Antibody Fv variants against a glutaredoxin family protein

The target is a glutaredoxin family protein, or possibly one domain of it. The site considered here spans helix, strand and loop, and mixes charged, aromatic and aliphatic side chains.

Target sequence: MSTVTVTLIGKPGCHLCDDAREAIRAVIGGLPAGAPEVRVEELSILDDAELHERYVEDIPVVLVDGRQHTYWRVDQARLRTALLEEDR

The binder is an antibody Fv with these starting heavy and light chains: VH: EVQLVQSGAEVKKPGESLKISCKGSGYTFTPYPIGWVRQMPGKGLEWMGYILPETDTTRYSEKFKVQVTISADKSISTAYLQWSSLKASDTAMYYCARGRSITSPHGGLAVWGQGTLVTVSS VL: DIVMTQTPLSLSVTPGQPASISCRSSQSLLGVDGYTLLHWYLQKPGQSPQLLIYEVSNRFSGVPDRFSGSGSGTDFTLKISRVEAEDVGVYYCMQDLQHPHTFGQGTKVEIK

Predicted starting complex, target first:
Amino acid sequence: MSTVTVTLIGKPGCHLCDDAREAIRAVIGGLPAGAPEVRVEELSILDDAELHERYVEDIPVVLVDGRQHTYWRVDQARLRTALLEEDR
Amino acid sequence: EVQLVQSGAEVKKPGESLKISCKGSGYTFTPYPIGWVRQMPGKGLEWMGYILPETDTTRYSEKFKVQVTISADKSISTAYLQWSSLKASDTAMYYCARGRSITSPHGGLAVWGQGTLVTVSS
Amino acid sequence: DIVMTQTPLSLSVTPGQPASISCRSSQSLLGVDGYTLLHWYLQKPGQSPQLLIYEVSNRFSGVPDRFSGSGSGTDFTLKISRVEAEDVGVYYCMQDLQHPHTFGQGTKVEIK
């Protein structure tokens, strides 16, 4: 069973981060049968100085299997395509 | 009808401050990123940075990060580019531009202002 | 920073003849969703830039079908099948995959 990891990098109290979380949940909930299992990991820039230095101006950042997918806002159709890509 | 209208040309001396404006009309302003692009005389285009007016989130090119401030006043659908102390090397045409998509700052710059010529000379 | 390199920097074309402009990026412009974030702009003399092609090959609204874009990864091409007088100006490729967003140096197209 293939597994794909979605990482949401944000911080508490971030409105765009809340919107991104909701969009990610919606995409995952709408995946077709046979889609990869999706693991969601959420990280805070407040907990890691390296994350803060790297991402503070871009949060929320969404990674798919460690590669940056988007920042600030999530396009649900494009995220769905990224999650269904056979050779990520 | 979708338009970005910029403030008029400026002639300034080194050391003076300046704030130029970019007013959006004909569309819902706040969800679209607004970018600023510099074109020095006879030169190409340089991306300076973006603002997402909905949240005032900004992203700058490192080259410009300490030289300018990008801001917006969403109550009047206007973005700004501001210098606290102009240099002769700031002489250029400055364009504002709106992103094609509201979902991210990707996808290209679809709508452009007419440009604001800033001339800084002693 | 992703460096965008255009060739040629200047192009003189007989009206009605094709033109081809190359853009090469220092890194792949392919996103994880399979979209490639390479765009083309035209700046006509005395005018603001205008979007021609987005995401490699998609013509923006109102752009004539004599303009086409192609490429993948790091190598991209803008073609004008039959150059017209209104096509003169400077063409820029641009990436917005990573910050900072970067433009190529520009290719000036003139009528011979």

Numbering runs sequentially along each chain and follows no antibody scheme. Every structure here is computed rather than measured, as is every judgment that an edit strengthens, weakens or maintains binding. Each candidate is made from the reference, the best design so far, and compared with it. The starting design is the first reference, and it cannot be placed on the target with confidence.

The first candidate is the mutant light G31->Y, and its predicted binding is diminished. The edit puts a large aromatic ring into CDR-L1 in place of glycine, which allows backbone shapes that other residues resist. The loop may need that freedom, but neither version has a dependable pose in which to check.

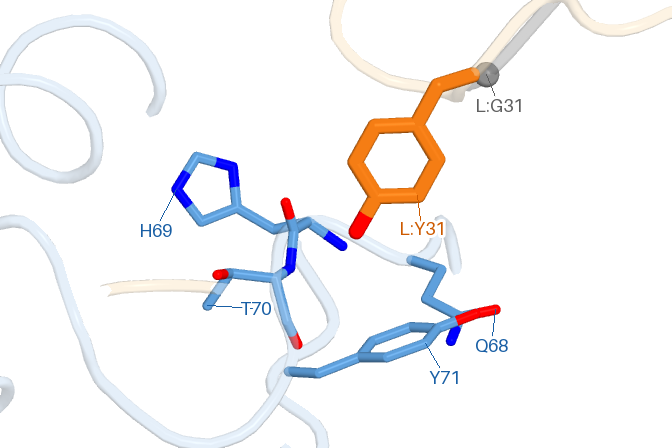
Light G31->Y, with the old side chain in gray, the new one in orange, and target Q68, H69, T70 and Y71 in blue. These views use one predicted model apiece and draw its polar contacts as dashes; the text counts only contacts that most of the models share.

When you put light D33->Y into the binder, predicted affinity falls. CDR-L1 gives up a small acidic side chain for a bulky neutral one. The placement is uncertain before and after, so lost charge cannot be told apart from added bulk as the cause.

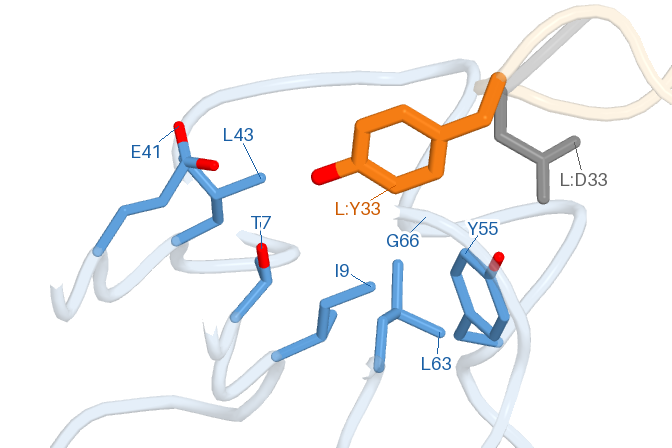
Light D33->Y, shown with target T7, I9, E41, L43, Y55, L63 and G66.

The thing to know about heavy R59->K is that it weakens the modelled interaction. Lysine keeps the positive charge in CDR-H2 but lacks arginine's flat, hydrogen-bonding guanidinium group. Charge alone may therefore be insufficient here, though there are no reliable contacts to confirm it.

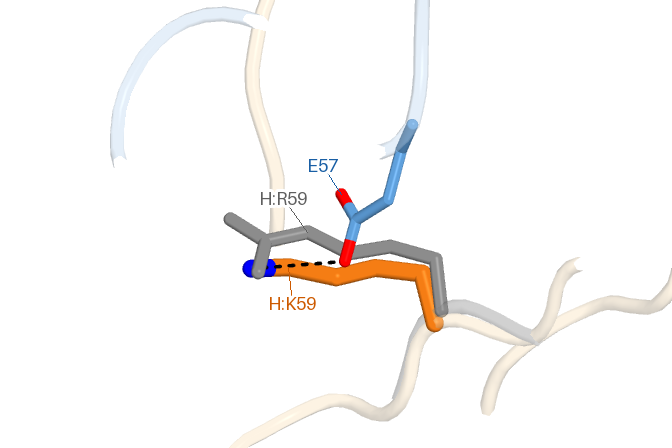
Heavy R59->K, shown with target E57.

Light H99->L, within CDR-L3, is predicted to disfavor binding. Leucine offers neither the aromatic ring nor the hydrogen-bonding nitrogens of histidine. Either loss could matter, and the complex remains too uncertain to say which.

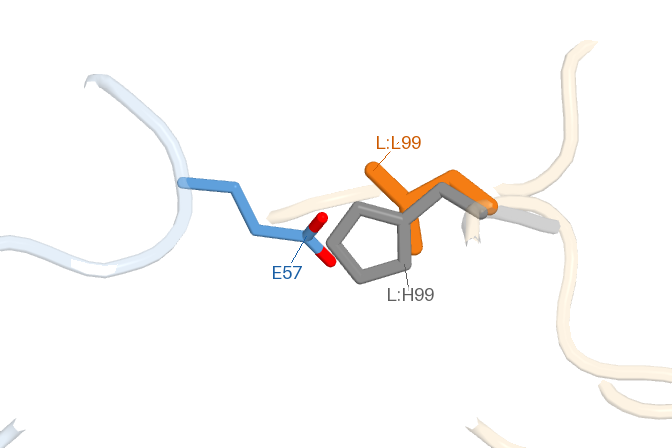
Light H99->L, shown with target E57.

Variant heavy T55->I is computed to be affinity-lowering. This CDR-H2 side chain stays branched, but loses its hydroxyl and becomes larger and greasier. With no settled pose, contacts do not explain the result.

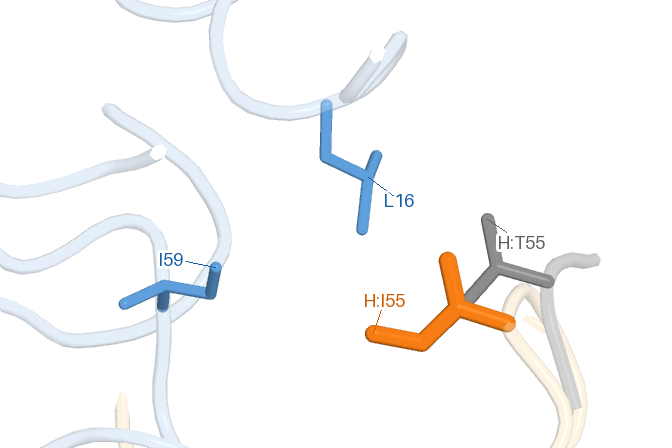
Heavy T55->I, shown with target L16 and I59.

In the mutant heavy T103->K, expected binding is reduced. A short polar residue in CDR-H3 becomes long and positively charged. The position may prefer the compact side chain, although neither design docks clearly enough to show why.

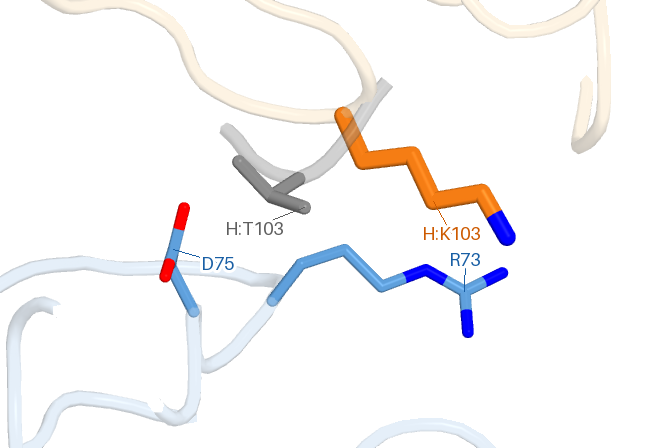
Heavy T103->K, shown with target R73 and D75.

When you introduce heavy T57->V, modelled affinity drops. Valine has nearly the shape of threonine, with a methyl where the hydroxyl was, which suggests that polarity is useful at this CDR-H2 position. The pose is again unresolved, and the starting design remains the reference.

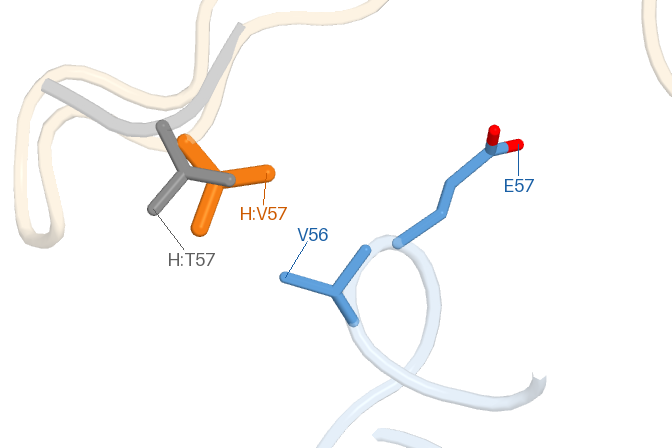
Heavy T57->V, shown with target V56 and E57.

What to know about heavy P31->E combined with heavy T57->N is that the pair strengthens the predicted interaction. The Fv now has a well-defined position on the target. Heavy N57 rests against target W72, while heavy E31, in CDR-H1, only grazes target R73. The closer contact makes the asparagine a plausible contributor, but the glutamate could help through attraction to the arginine, and neither edit is tested alone. Both are carried forward in the new reference.

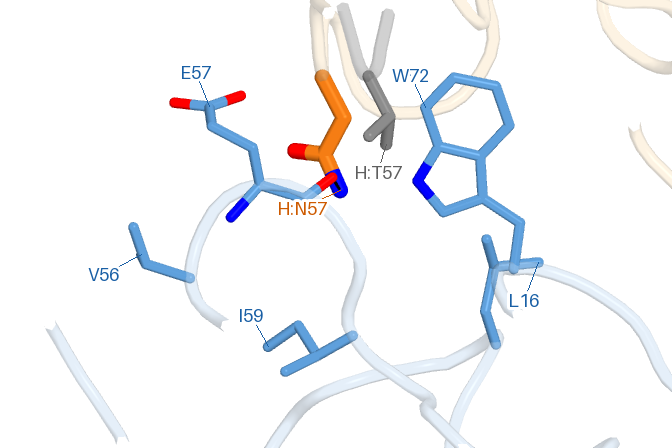
Heavy T57->N, shown with target L16, V56, E57, I59 and W72.

Heavy N57->D, within CDR-H2, strongly disfavors predicted binding. The asparagine lies against target W72, whereas with aspartate the binder has no reliable placement at all. The two side chains are almost the same size, so the likely trouble is chemical. Aspartate lacks the amide's hydrogen-bond donor and brings a negative charge toward a part of the target that already carries E57 and D58. The reference keeps its asparagine.

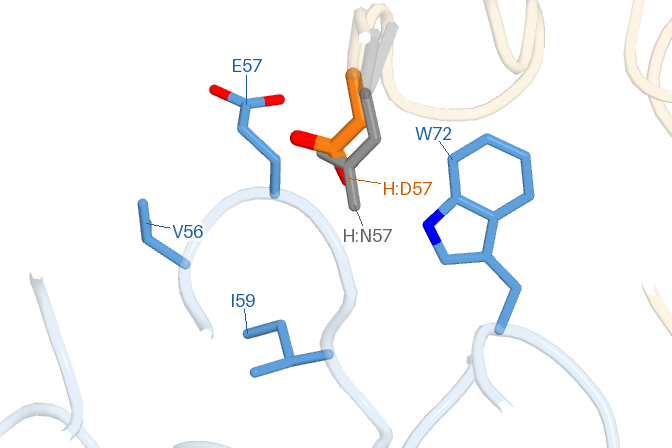
Heavy N57->D, shown with target V56, E57, I59 and W72.

Variant heavy L52->V is predicted to be sharply affinity-lowering. In the reference, this CDR-H2 leucine also presses against target W72, and after the edit the pose becomes uncertain. Valine is still hydrophobic, but it is shorter and branches closer to the backbone, so it may fail to reach the tryptophan ring.

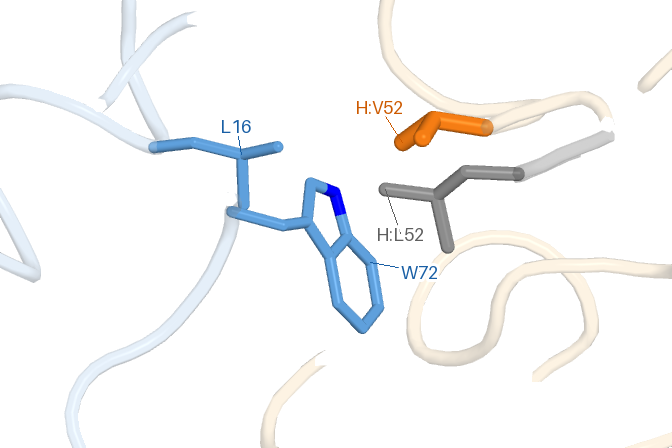
Heavy L52->V, shown with target L16 and W72.

For the mutant heavy I102->V, computed binding is roughly preserved. The isoleucine, in CDR-H3, has a backbone hydrogen bond with target R73, while valine makes only a glancing contact there. Apparently neither that bond nor the extra carbon is essential. With no clear gain, the reference stays as it is.

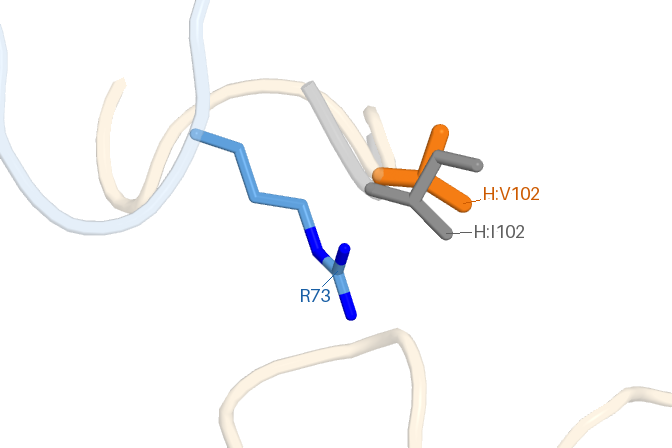
Heavy I102->V, shown with target R73.

When you put heavy R59->N and heavy P105->W in together, predicted affinity declines. Heavy R59 lies against target D58 and forms a salt bridge with it, whereas the shorter, neutral asparagine merely brushes target E57 and D58. In CDR-H3, the tryptophan contacts target Y71, as the proline does. Elsewhere, the hydrogen bond from heavy T103 to target D75 disappears. The lost salt bridge is a reasonable explanation, but so is a disturbance of CDR-H3 by the larger ring, and this candidate does not separate them. Neither edit is kept.

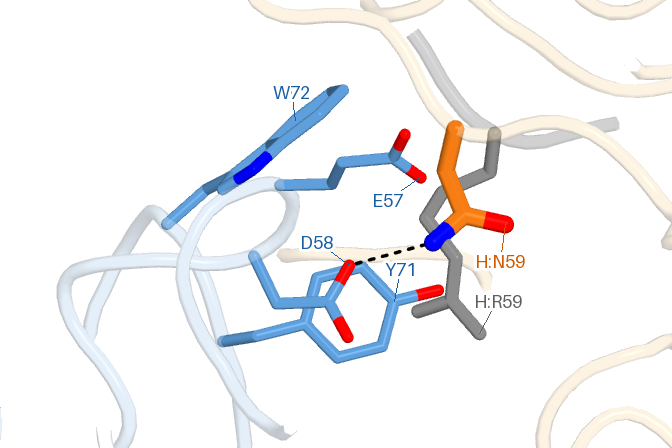
Heavy R59->N, shown with target E57, D58, Y71 and W72.

The point about heavy L52->T together with heavy R59->Y is that the pair greatly weakens the modelled interaction. It replaces both the leucine that meets target W72 and the arginine that pairs with target D58, and the binder can no longer be placed reliably. Threonine is short and branched like valine, and tyrosine cannot supply a positive charge. Both changes fit the earlier losses at these positions, though the share of each is unknown. The reference is unchanged.

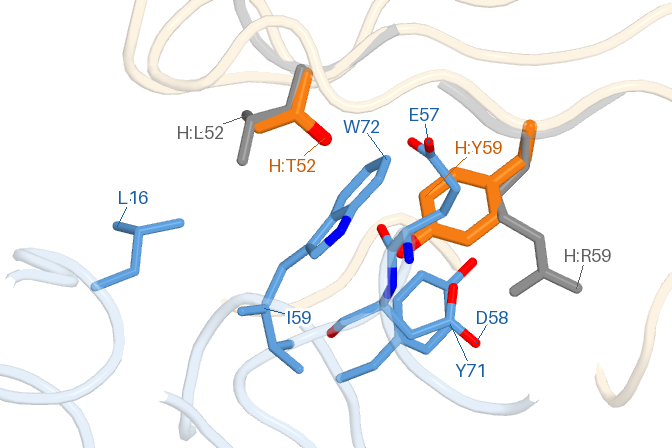
Heavy L52->T and R59->Y, shown with target L16, E57, D58, I59, Y71 and W72.

Light L37->Y, within CDR-L1, strongly favors predicted binding. Leucine scarcely reaches target R78, while tyrosine forms a hydrogen bond with it. A longer side chain with a polar tip plausibly suits the arginine better than plain hydrocarbon does. The interface also shifts elsewhere: heavy H106 comes to rest on target Y71, and light D33 loses its salt bridge with target R78. The large gain comes despite that loss, and this candidate becomes the reference.

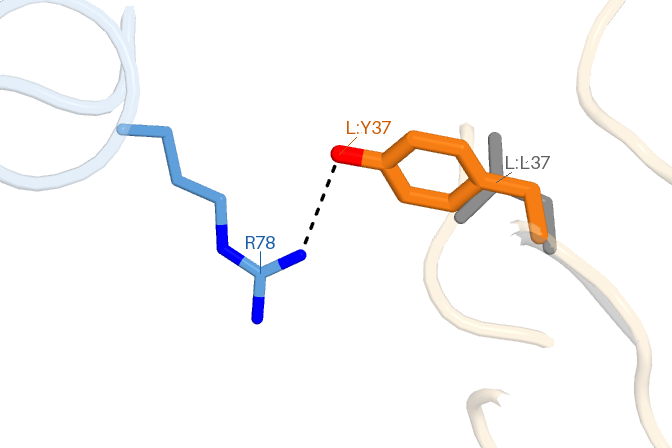
Light L37->Y, shown with target R78.

Variant heavy I102->D is computed to be affinity-enhancing. Its own contacts do not explain this, since the backbone hydrogen bond with target R73 gives way to a marginal touch, just as with valine. The gains appear in CDR-H2, where heavy L52 now meets target L16, and heavy R59 adds a salt bridge with target E57 and leans on target W72. Heavy N57 loses its contact with target E57. Since valine makes little difference, aspartate's charge or polarity may be what helps, perhaps through longer-range attraction to target R73 or a small reseating of the Fv. The edit is kept.

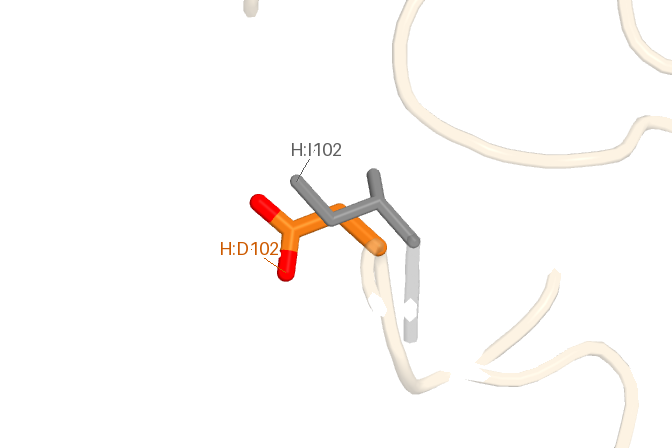
Heavy I102->D, with no target residue near enough to be drawn.

The best design overall carries heavy P31->E, heavy T57->N, heavy I102->D and light L37->Y. It is predicted to bind far better than the starting design, and its interface is modelled with confidence.

Final sequences: VH: EVQLVQSGAEVKKPGESLKISCKGSGYTFTEYPIGWVRQMPGKGLEWMGYILPETDNTRYSEKFKVQVTISADKSISTAYLQWSSLKASDTAMYYCARGRSDTSPHGGLAVWGQGTLVTVSS VL: DIVMTQTPLSLSVTPGQPASISCRSSQSLLGVDGYTYLHWYLQKPGQSPQLLIYEVSNRFSGVPDRFSGSGSGTDFTLKISRVEAEDVGVYYCMQDLQHPHTFGQGTKVEIK

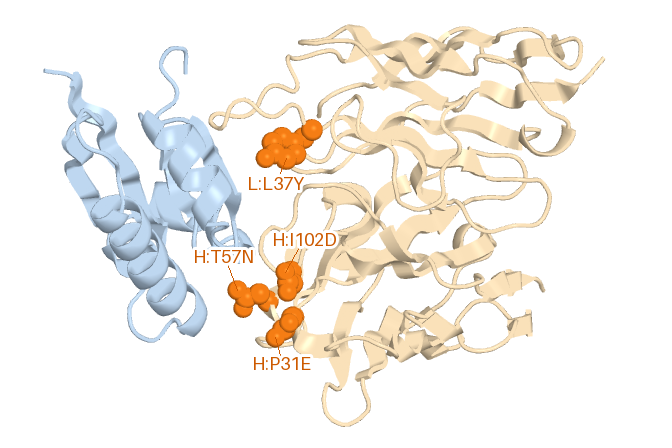
The whole final complex, with the target in pale blue, the binder in pale orange, and the side chains that differ from the start as orange spheres.

The predictions favor a binder that surrounds target W72 with CDR-H2 and meets the nearby acids with positive charge. Heavy Y50, L52, N57 and R59 all contact that tryptophan, and heavy L52 and T55 cover target L16. Heavy 52 appears to need a hydrophobic side chain with leucine's reach. Heavy 57 does best as a neutral amide, which in the final model hydrogen-bonds to the backbone of target I59. Heavy 59 does best as arginine, pairing with target E57 and D58, while heavy K65 in the framework also pairs with target E57.

Around the target's arginines, the predictions favor acidic or hydrogen-bonding partners. Target R78 takes a hydrogen bond from light Y37 and a salt bridge from light E55, with light D33 and Y35 alongside. Target R73 pairs with heavy E54, and aspartate is the best residue tried at heavy 102. Elsewhere, heavy T103 hydrogen-bonds to target D75, and heavy P105, heavy H106 and light H99 gather on target Y71, with light H99 adding a hydrogen bond. Light V32 lies against target V64, R67 and H69.

The predictions argue most strongly against a short branched residue at heavy 52 or a negative charge at heavy 57, and every candidate that replaces heavy R59 fares worse, even with lysine. With less structural support, they also disfavor aliphatic replacements at heavy 55, heavy 57 and light 99, lysine at heavy 103, and tyrosine at light 31 or light 33.